The target is a DUF669 domain-containing protein from Aerococcaceae.

Target sequence: MQQVTANYDPKTNPSQAESIPPGEYDVVIEAVGHTVYESGYDAIAIKAKIVGGDHADRIELININVDPGNETYTKWPNLLNNAIRSMTQFIYATGLQLTDDDWEDQLTLGQAVGEALGKQCVLRITDTTSKKSGKTYRNYEFLAYDDMPAF

Starting minibinder: PPPPLSWAEVIAAFREFFDSDFDDKDEAIEKLEELIDLLENNPGSDSGEAKWLINILYQILDDVEDQ

Predicted structure:
């Protein structure tokens, strides 16, 4: 057997089977932009890297699609409202100021929010348990530090 | 054991749900749960895209259950 795990450090190489626990995390935006997936569906993809604590350097991937023409949103318009809220939280939490033209389409928006790269904010991760399946799925909120009370 | 779905079959199933009309809330919930089970049992279910699509279906399920 080879010693392929001799220098393994769980803080820098988290298990693929282990998710980041729900909670509030200080994060830096390590990557952000428009992504077109292999299926043809697209999103603004955000890689939020935790800074500090037991889960430092772990990355949470958040996908947001705010295209009102998305087939999901024509049938389920509340999901679009949730997506717009999340994107608005992200823009505010990272200190960006966008114009109406920046919201023209997903590609333009993805370029505009690229200015969030390297910014820090709070990422709130919550898990919701489906009543029928008993399985959990994640919800995300982005919070600005200026909204946090000192001590 | 049944063979795993190809990604094309996963996407086709996802899109078929959105082409369907449901007059009955219970029928919509049943179809959502079938689709979620199908996607979660796919070997590619750990990919970032797969997790995103599954999350969309769970959000729809909660919206339907709260209506």

Nothing here has been measured: every structure and every effect on binding is a computed prediction.

The first mutant combines Asp19Arg and Asp63Tyr, and the thing to know about this pair is that it greatly strengthens the predicted interaction. On the binder's first helix, Asp19 only grazes the target's Lys75, whereas Arg19 forms a salt bridge with its Glu71. On the third helix, Tyr63 trades the aspartate's hydrogen bond to target Asn78 for packing against target Trp76. Opposite charges and paired aromatic rings are both plausible gains, but neither change is tested alone. This mutant becomes the reference, the design on which further changes are made.

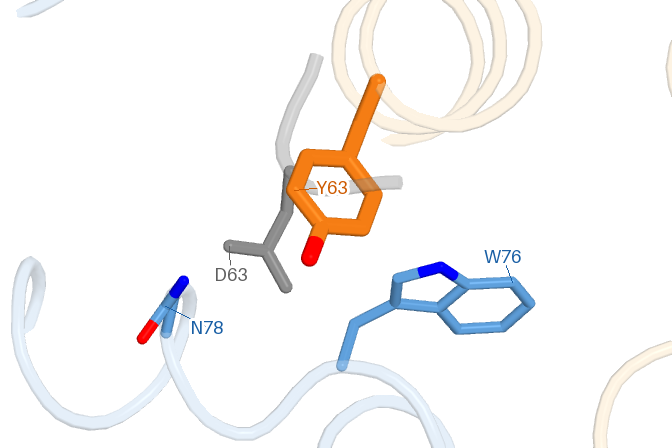
Asp63Tyr beside target Trp76 and Asn78, with the old side chain in gray, the new one in orange and target residues in blue. These views use one predicted model apiece and draw its polar contacts as dashes; the description keeps to bonds found in a majority of the models.

Against the target, the Tyr58Asn mutant is predicted to perform better than the reference. Tyr58, on the third helix, rests against the target's Lys135 and Tyr137. Asparagine keeps both contacts and adds a hydrogen bond to the backbone of Thr136 between them. A short amide seems to suit this strand because it can pair with exposed backbone. Asn58 joins the reference.

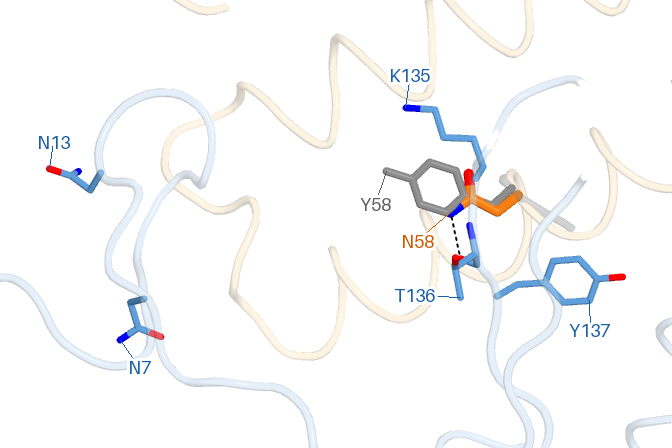
Tyr58Asn with target residues including Lys135, Thr136 and Tyr137.

After Asn55Tyr, the predicted affinity is much lower. One helical turn from position 58, Asn55 lies against target Tyr137 and hydrogen-bonds to the backbone of Arg138. Tyrosine gives up both interactions and simply leans on Arg138, while the binder's distant Arg15 loses target Tyr41 and Glu71. The ring may be too bulky to sit so near the strand. Asn55 stays.

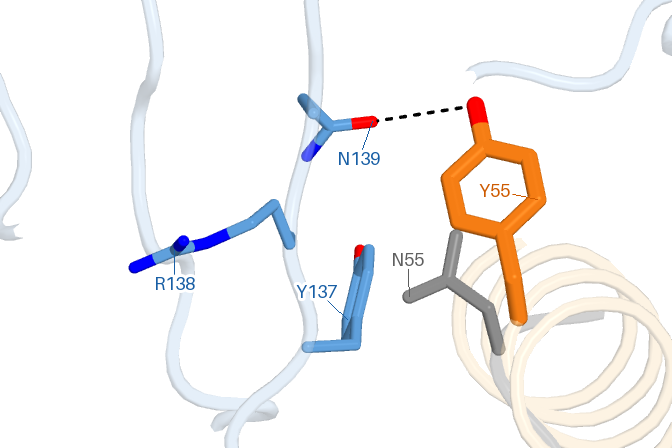
Asn55Tyr with target Tyr137, Arg138 and Asn139.

The Phe18Val mutant's modelled affinity probably sinks below the reference. From the first helix, Phe18 reaches the target's Glu71, Thr72 and Trp76. Valine retains only Glu71, and a new backbone hydrogen bond to target Lys75 apparently cannot replace the ring's broad contact. Phe18 is kept.

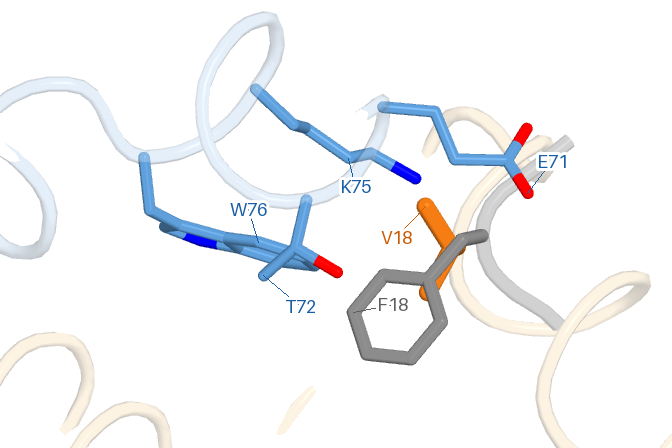
Phe18Val with target Glu71, Thr72, Lys75 and Trp76.

What matters about Leu53Phe is that it sharply weakens the predicted interaction. Leu53, on the third helix, touches target Tyr41, and phenylalanine reaches Ser39 as well. However, the binder shifts on the target, and its Trp52 loses contact with target Ala43 and Asn65. The larger residue seems to gain its contact at a neighbor's expense, so the reference keeps leucine.

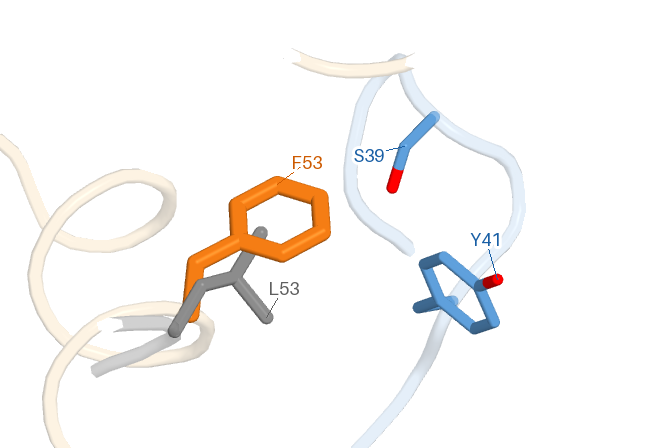
Leu53Phe with target Ser39 and Tyr41.

The Asn55Trp mutant performs far worse than the reference in the prediction. Tryptophan preserves the hydrogen bond to the target's Arg138 backbone and adds one to Asn139, but it loses Tyr137, and binder Asn58 comes away from target Lys135. Hydrogen bonding alone is evidently not enough. Tyrosine and tryptophan both forfeit the Tyr137 contact, which suggests that the compact shape of Asn55 matters, and it is retained.

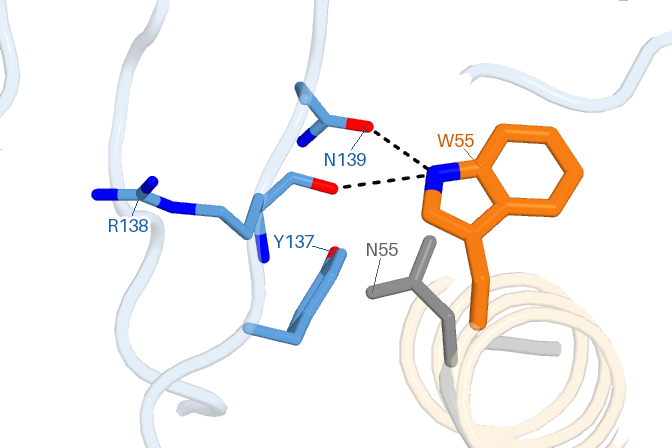
Asn55Trp with target Tyr137, Arg138 and Asn139.

With Phe17Arg, the expected affinity is lower. Phe17, on the first helix, sits against target Trp76, whereas arginine finds no lasting partner. The binder's Phe22 and Leu32 pick up contact with Trp76, but its Arg15 loses Tyr41 and Glu71. A flexible, charged side chain appears to cover this tryptophan less well than a ring does. Phe17 stays.

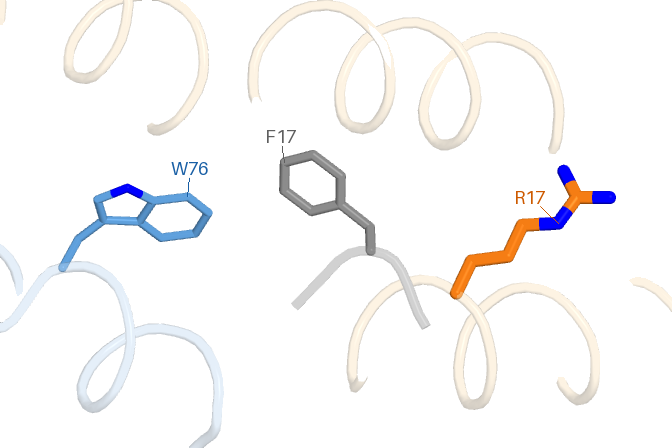
Phe17Arg with target Trp76.

Combining Glu49Tyr and Trp52Ser, both on the third helix, probably takes the computed affinity far below the reference. Glu49 hydrogen-bonds to the target's Ser39 side chain and to the backbone of Glu38 and Ser39; tyrosine keeps only the packing on target Tyr37. Trp52 spans the target's Tyr37, Tyr41, Ala43, Asn63 and Asn65, while serine merely touches its Leu61 and hydrogen-bonds to its Asn63. The binder also moves. Either loss could be costly, and neither change is carried forward.

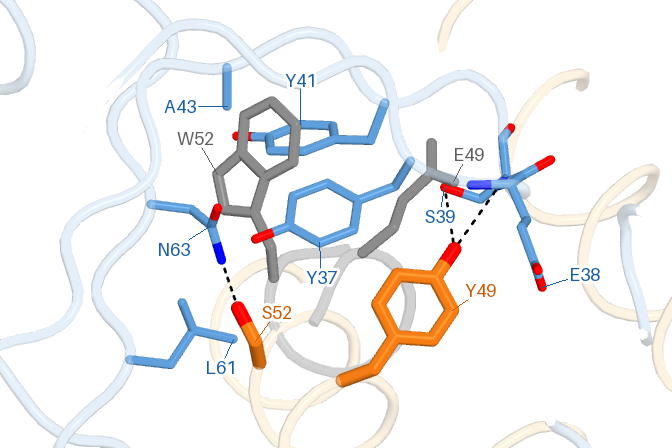
Glu49Tyr and Trp52Ser with target residues including Tyr37, Ser39, Tyr41 and Asn63.

The point about Asp23Lys with Trp52Ala is that together they greatly weaken the predicted interaction. Binder position 23 lies in a loop and has no stable target contact with either charge. Ala52 just brushes target Asn63, leaving the rest of the tryptophan's site uncovered. That makes Trp52Ala the likelier cause, although the pair does not isolate it. Both changes are dropped.

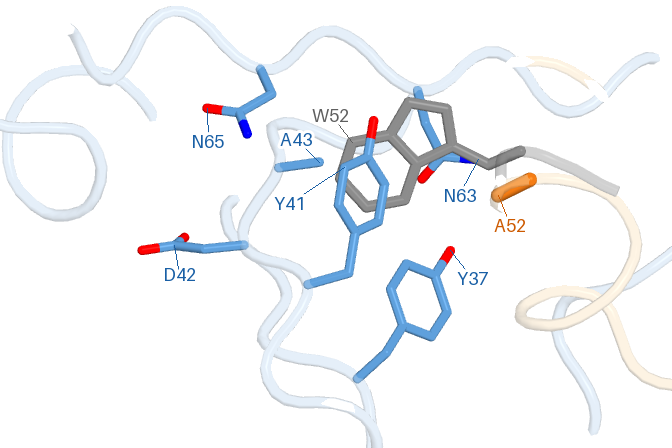
Trp52Ala with target residues including Tyr37, Tyr41, Ala43 and Asn63.

Carrying Trp52Asn alone, the next mutant is predicted to fare far worse than the reference. Asparagine touches only target Leu61, and the binder settles into a different position. This time the loss traces to position 52 itself. A small amide works along the target's backbone at positions 55 and 58, but seems unable to cover this broad, partly aromatic surface. Trp52 remains.

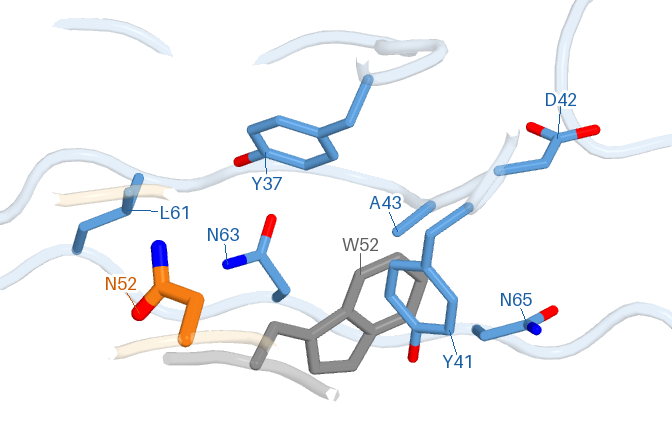
Trp52Asn with target residues including Tyr37, Tyr41, Leu61 and Asn63.

After Phe14Val, the predicted affinity is about the same. Phe14, on the first helix, contacts target Tyr41 and Thr72, and valine holds on to neither. A residue can therefore sit in the interface yet apparently contribute little. With nothing gained, the reference keeps Phe14.

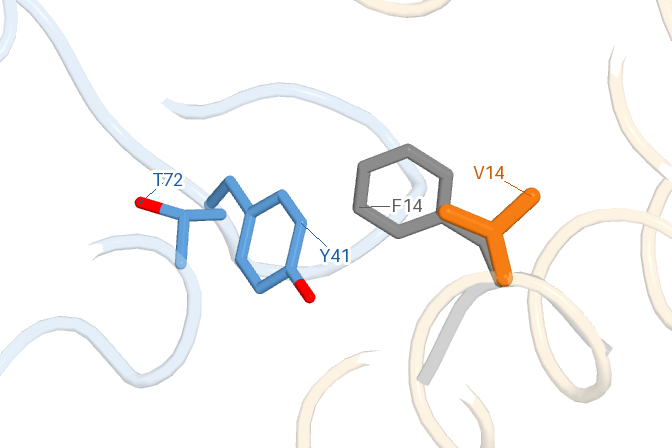
Phe14Val with target Tyr41 and Thr72.

The Trp52Phe mutant's modelled affinity probably falls far below the reference. Phenylalanine touches the same target residues as tryptophan, so its partners do not explain the drop. The smaller ring may fill the site less completely, and farther along the helix, Asn55 loses target Tyr137 and Asn58 loses target Lys135. Trp52 stays, since even an aromatic substitute does not match it.

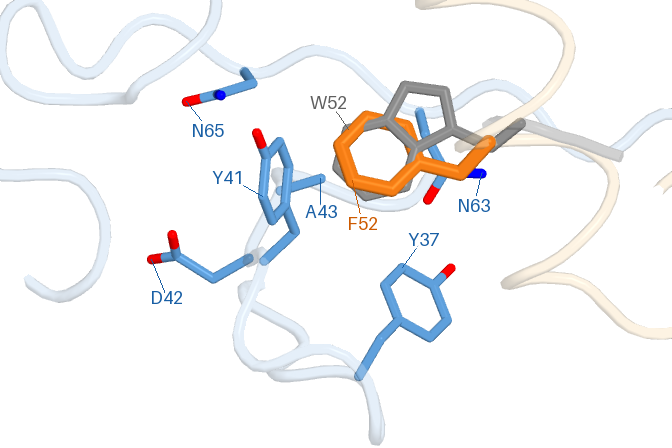
Trp52Phe with target residues including Tyr37, Tyr41, Ala43 and Asn65.

The thing to know about Phe14Leu is that it leaves the predicted interaction essentially alone. Leucine loses target Thr72 and makes only glancing contact with Tyr41. As with valine, the ring seems dispensable here, though the reference is unchanged.

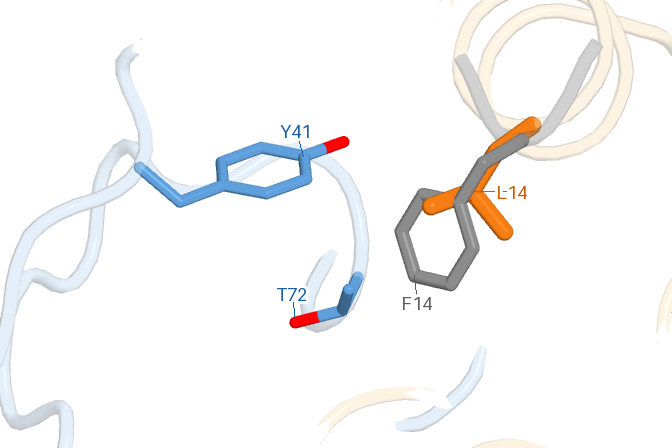
Phe14Leu with target Tyr41 and Thr72.

Against the target, Ile36Met is predicted to do worse than the reference. Both residues, on the binder's second helix, only skim target Lys135, so direct contact offers no explanation. Elsewhere, binder Asn58 loses Lys135 and binder Leu61 loses target Ser133, hinting that isoleucine helps position the neighboring helix. Ile36 is kept.

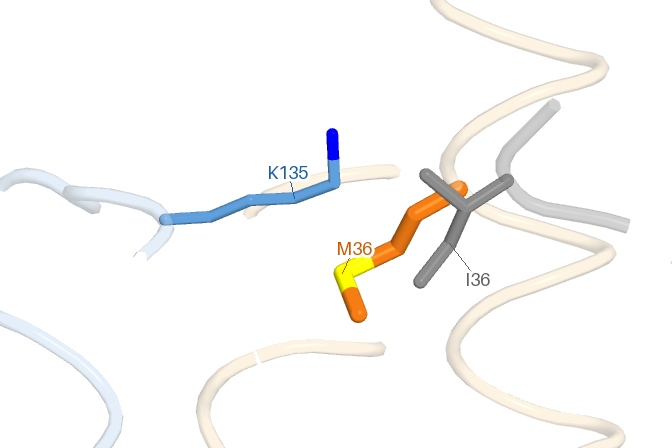
Ile36Met with target Lys135.

Following Asp46Lys, the expected affinity is about the same. This residue lies in the loop before the binder's third helix and makes no persistent target contact in either form. Reversing a charge that has no partner seems to matter little, and Asp46 stays.

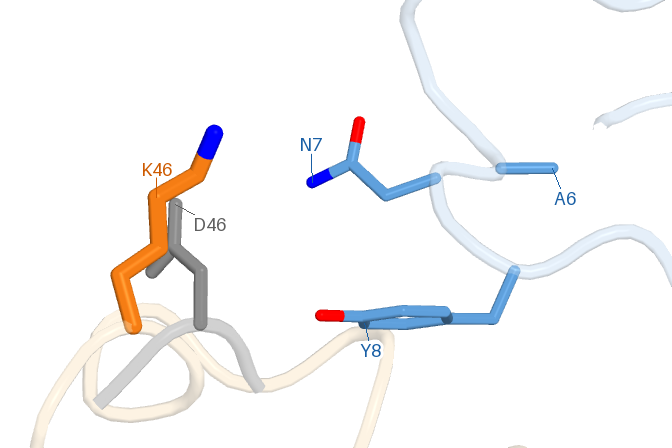
Asp46Lys with target Ala6, Asn7 and Tyr8.

The Gly44Lys mutant's predicted affinity probably rises above the reference. In that same loop, glycine has no regular contact with the target, but lysine forms a salt bridge with its Glu38. Another salt bridge appears between binder Asp21 and target Lys75. The contrast with Asp46Lys suggests that added positive charge helps when it can reach an acidic partner. Lys44 is carried forward.

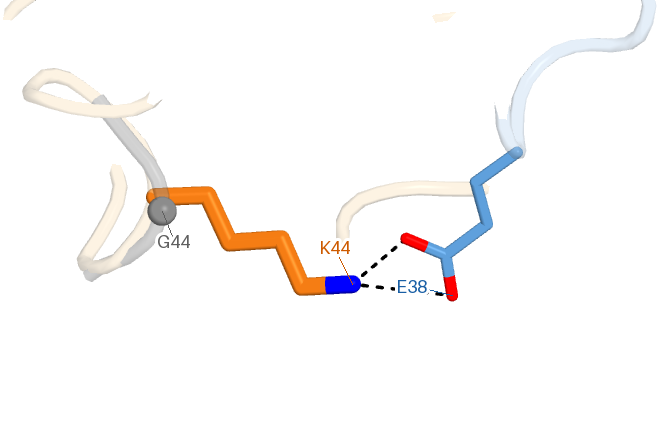
Gly44Lys with target Glu38.

The best design overall carries Asp19Arg, Gly44Lys, Tyr58Asn and Asp63Tyr. It is predicted to bind far better than the starting design, and its interface is modelled with confidence.

Final sequence: PPPPLSWAEVIAAFREFFRSDFDDKDEAIEKLEELIDLLENNPKSDSGEAKWLINILNQILDYVEDQ

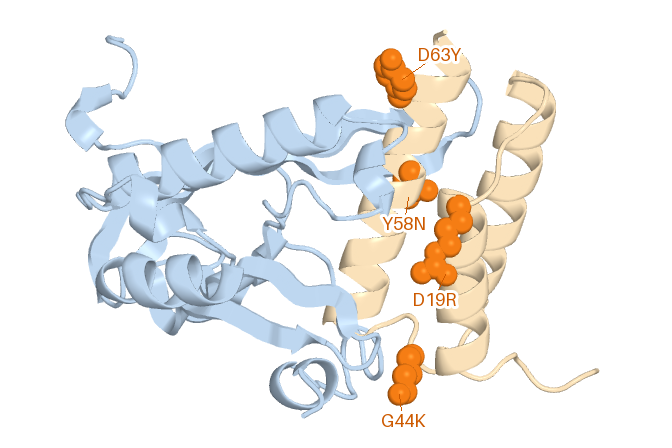
The final complex, with the target in pale blue, the binder in pale orange and side chains that differ from the start as orange spheres.

For this target, the predictions favor tryptophan at binder position 52, covering the target's Tyr37, Tyr41, Ala43, Asn63 and Asn65, with leucine beside it at 53. They favor phenylalanines at 17 and 18 against target Trp76, which binder Tyr63 also contacts. Along the target strand from Lys135 to Arg138, they favor compact asparagines at 55 and 58 that hydrogen-bond to the backbone.

Charges appear most useful where they have partners, as Lys44 does in target Glu38. In the final model, binder Asp21 pairs with target Lys75, and binder Glu40 with target Lys135. Target Glu71 now pairs with Arg15 rather than Arg19, so the separate value of Arg19 remains uncertain, as does that of Tyr63 and of Glu49's hydrogen bonding to target Ser39.

Positions 14 and 46 tolerate the changes tried. The predictions argue against shrinking Trp52, placing large rings at 53 or 55, removing the rings at 17 or 18, and replacing Ile36 with methionine.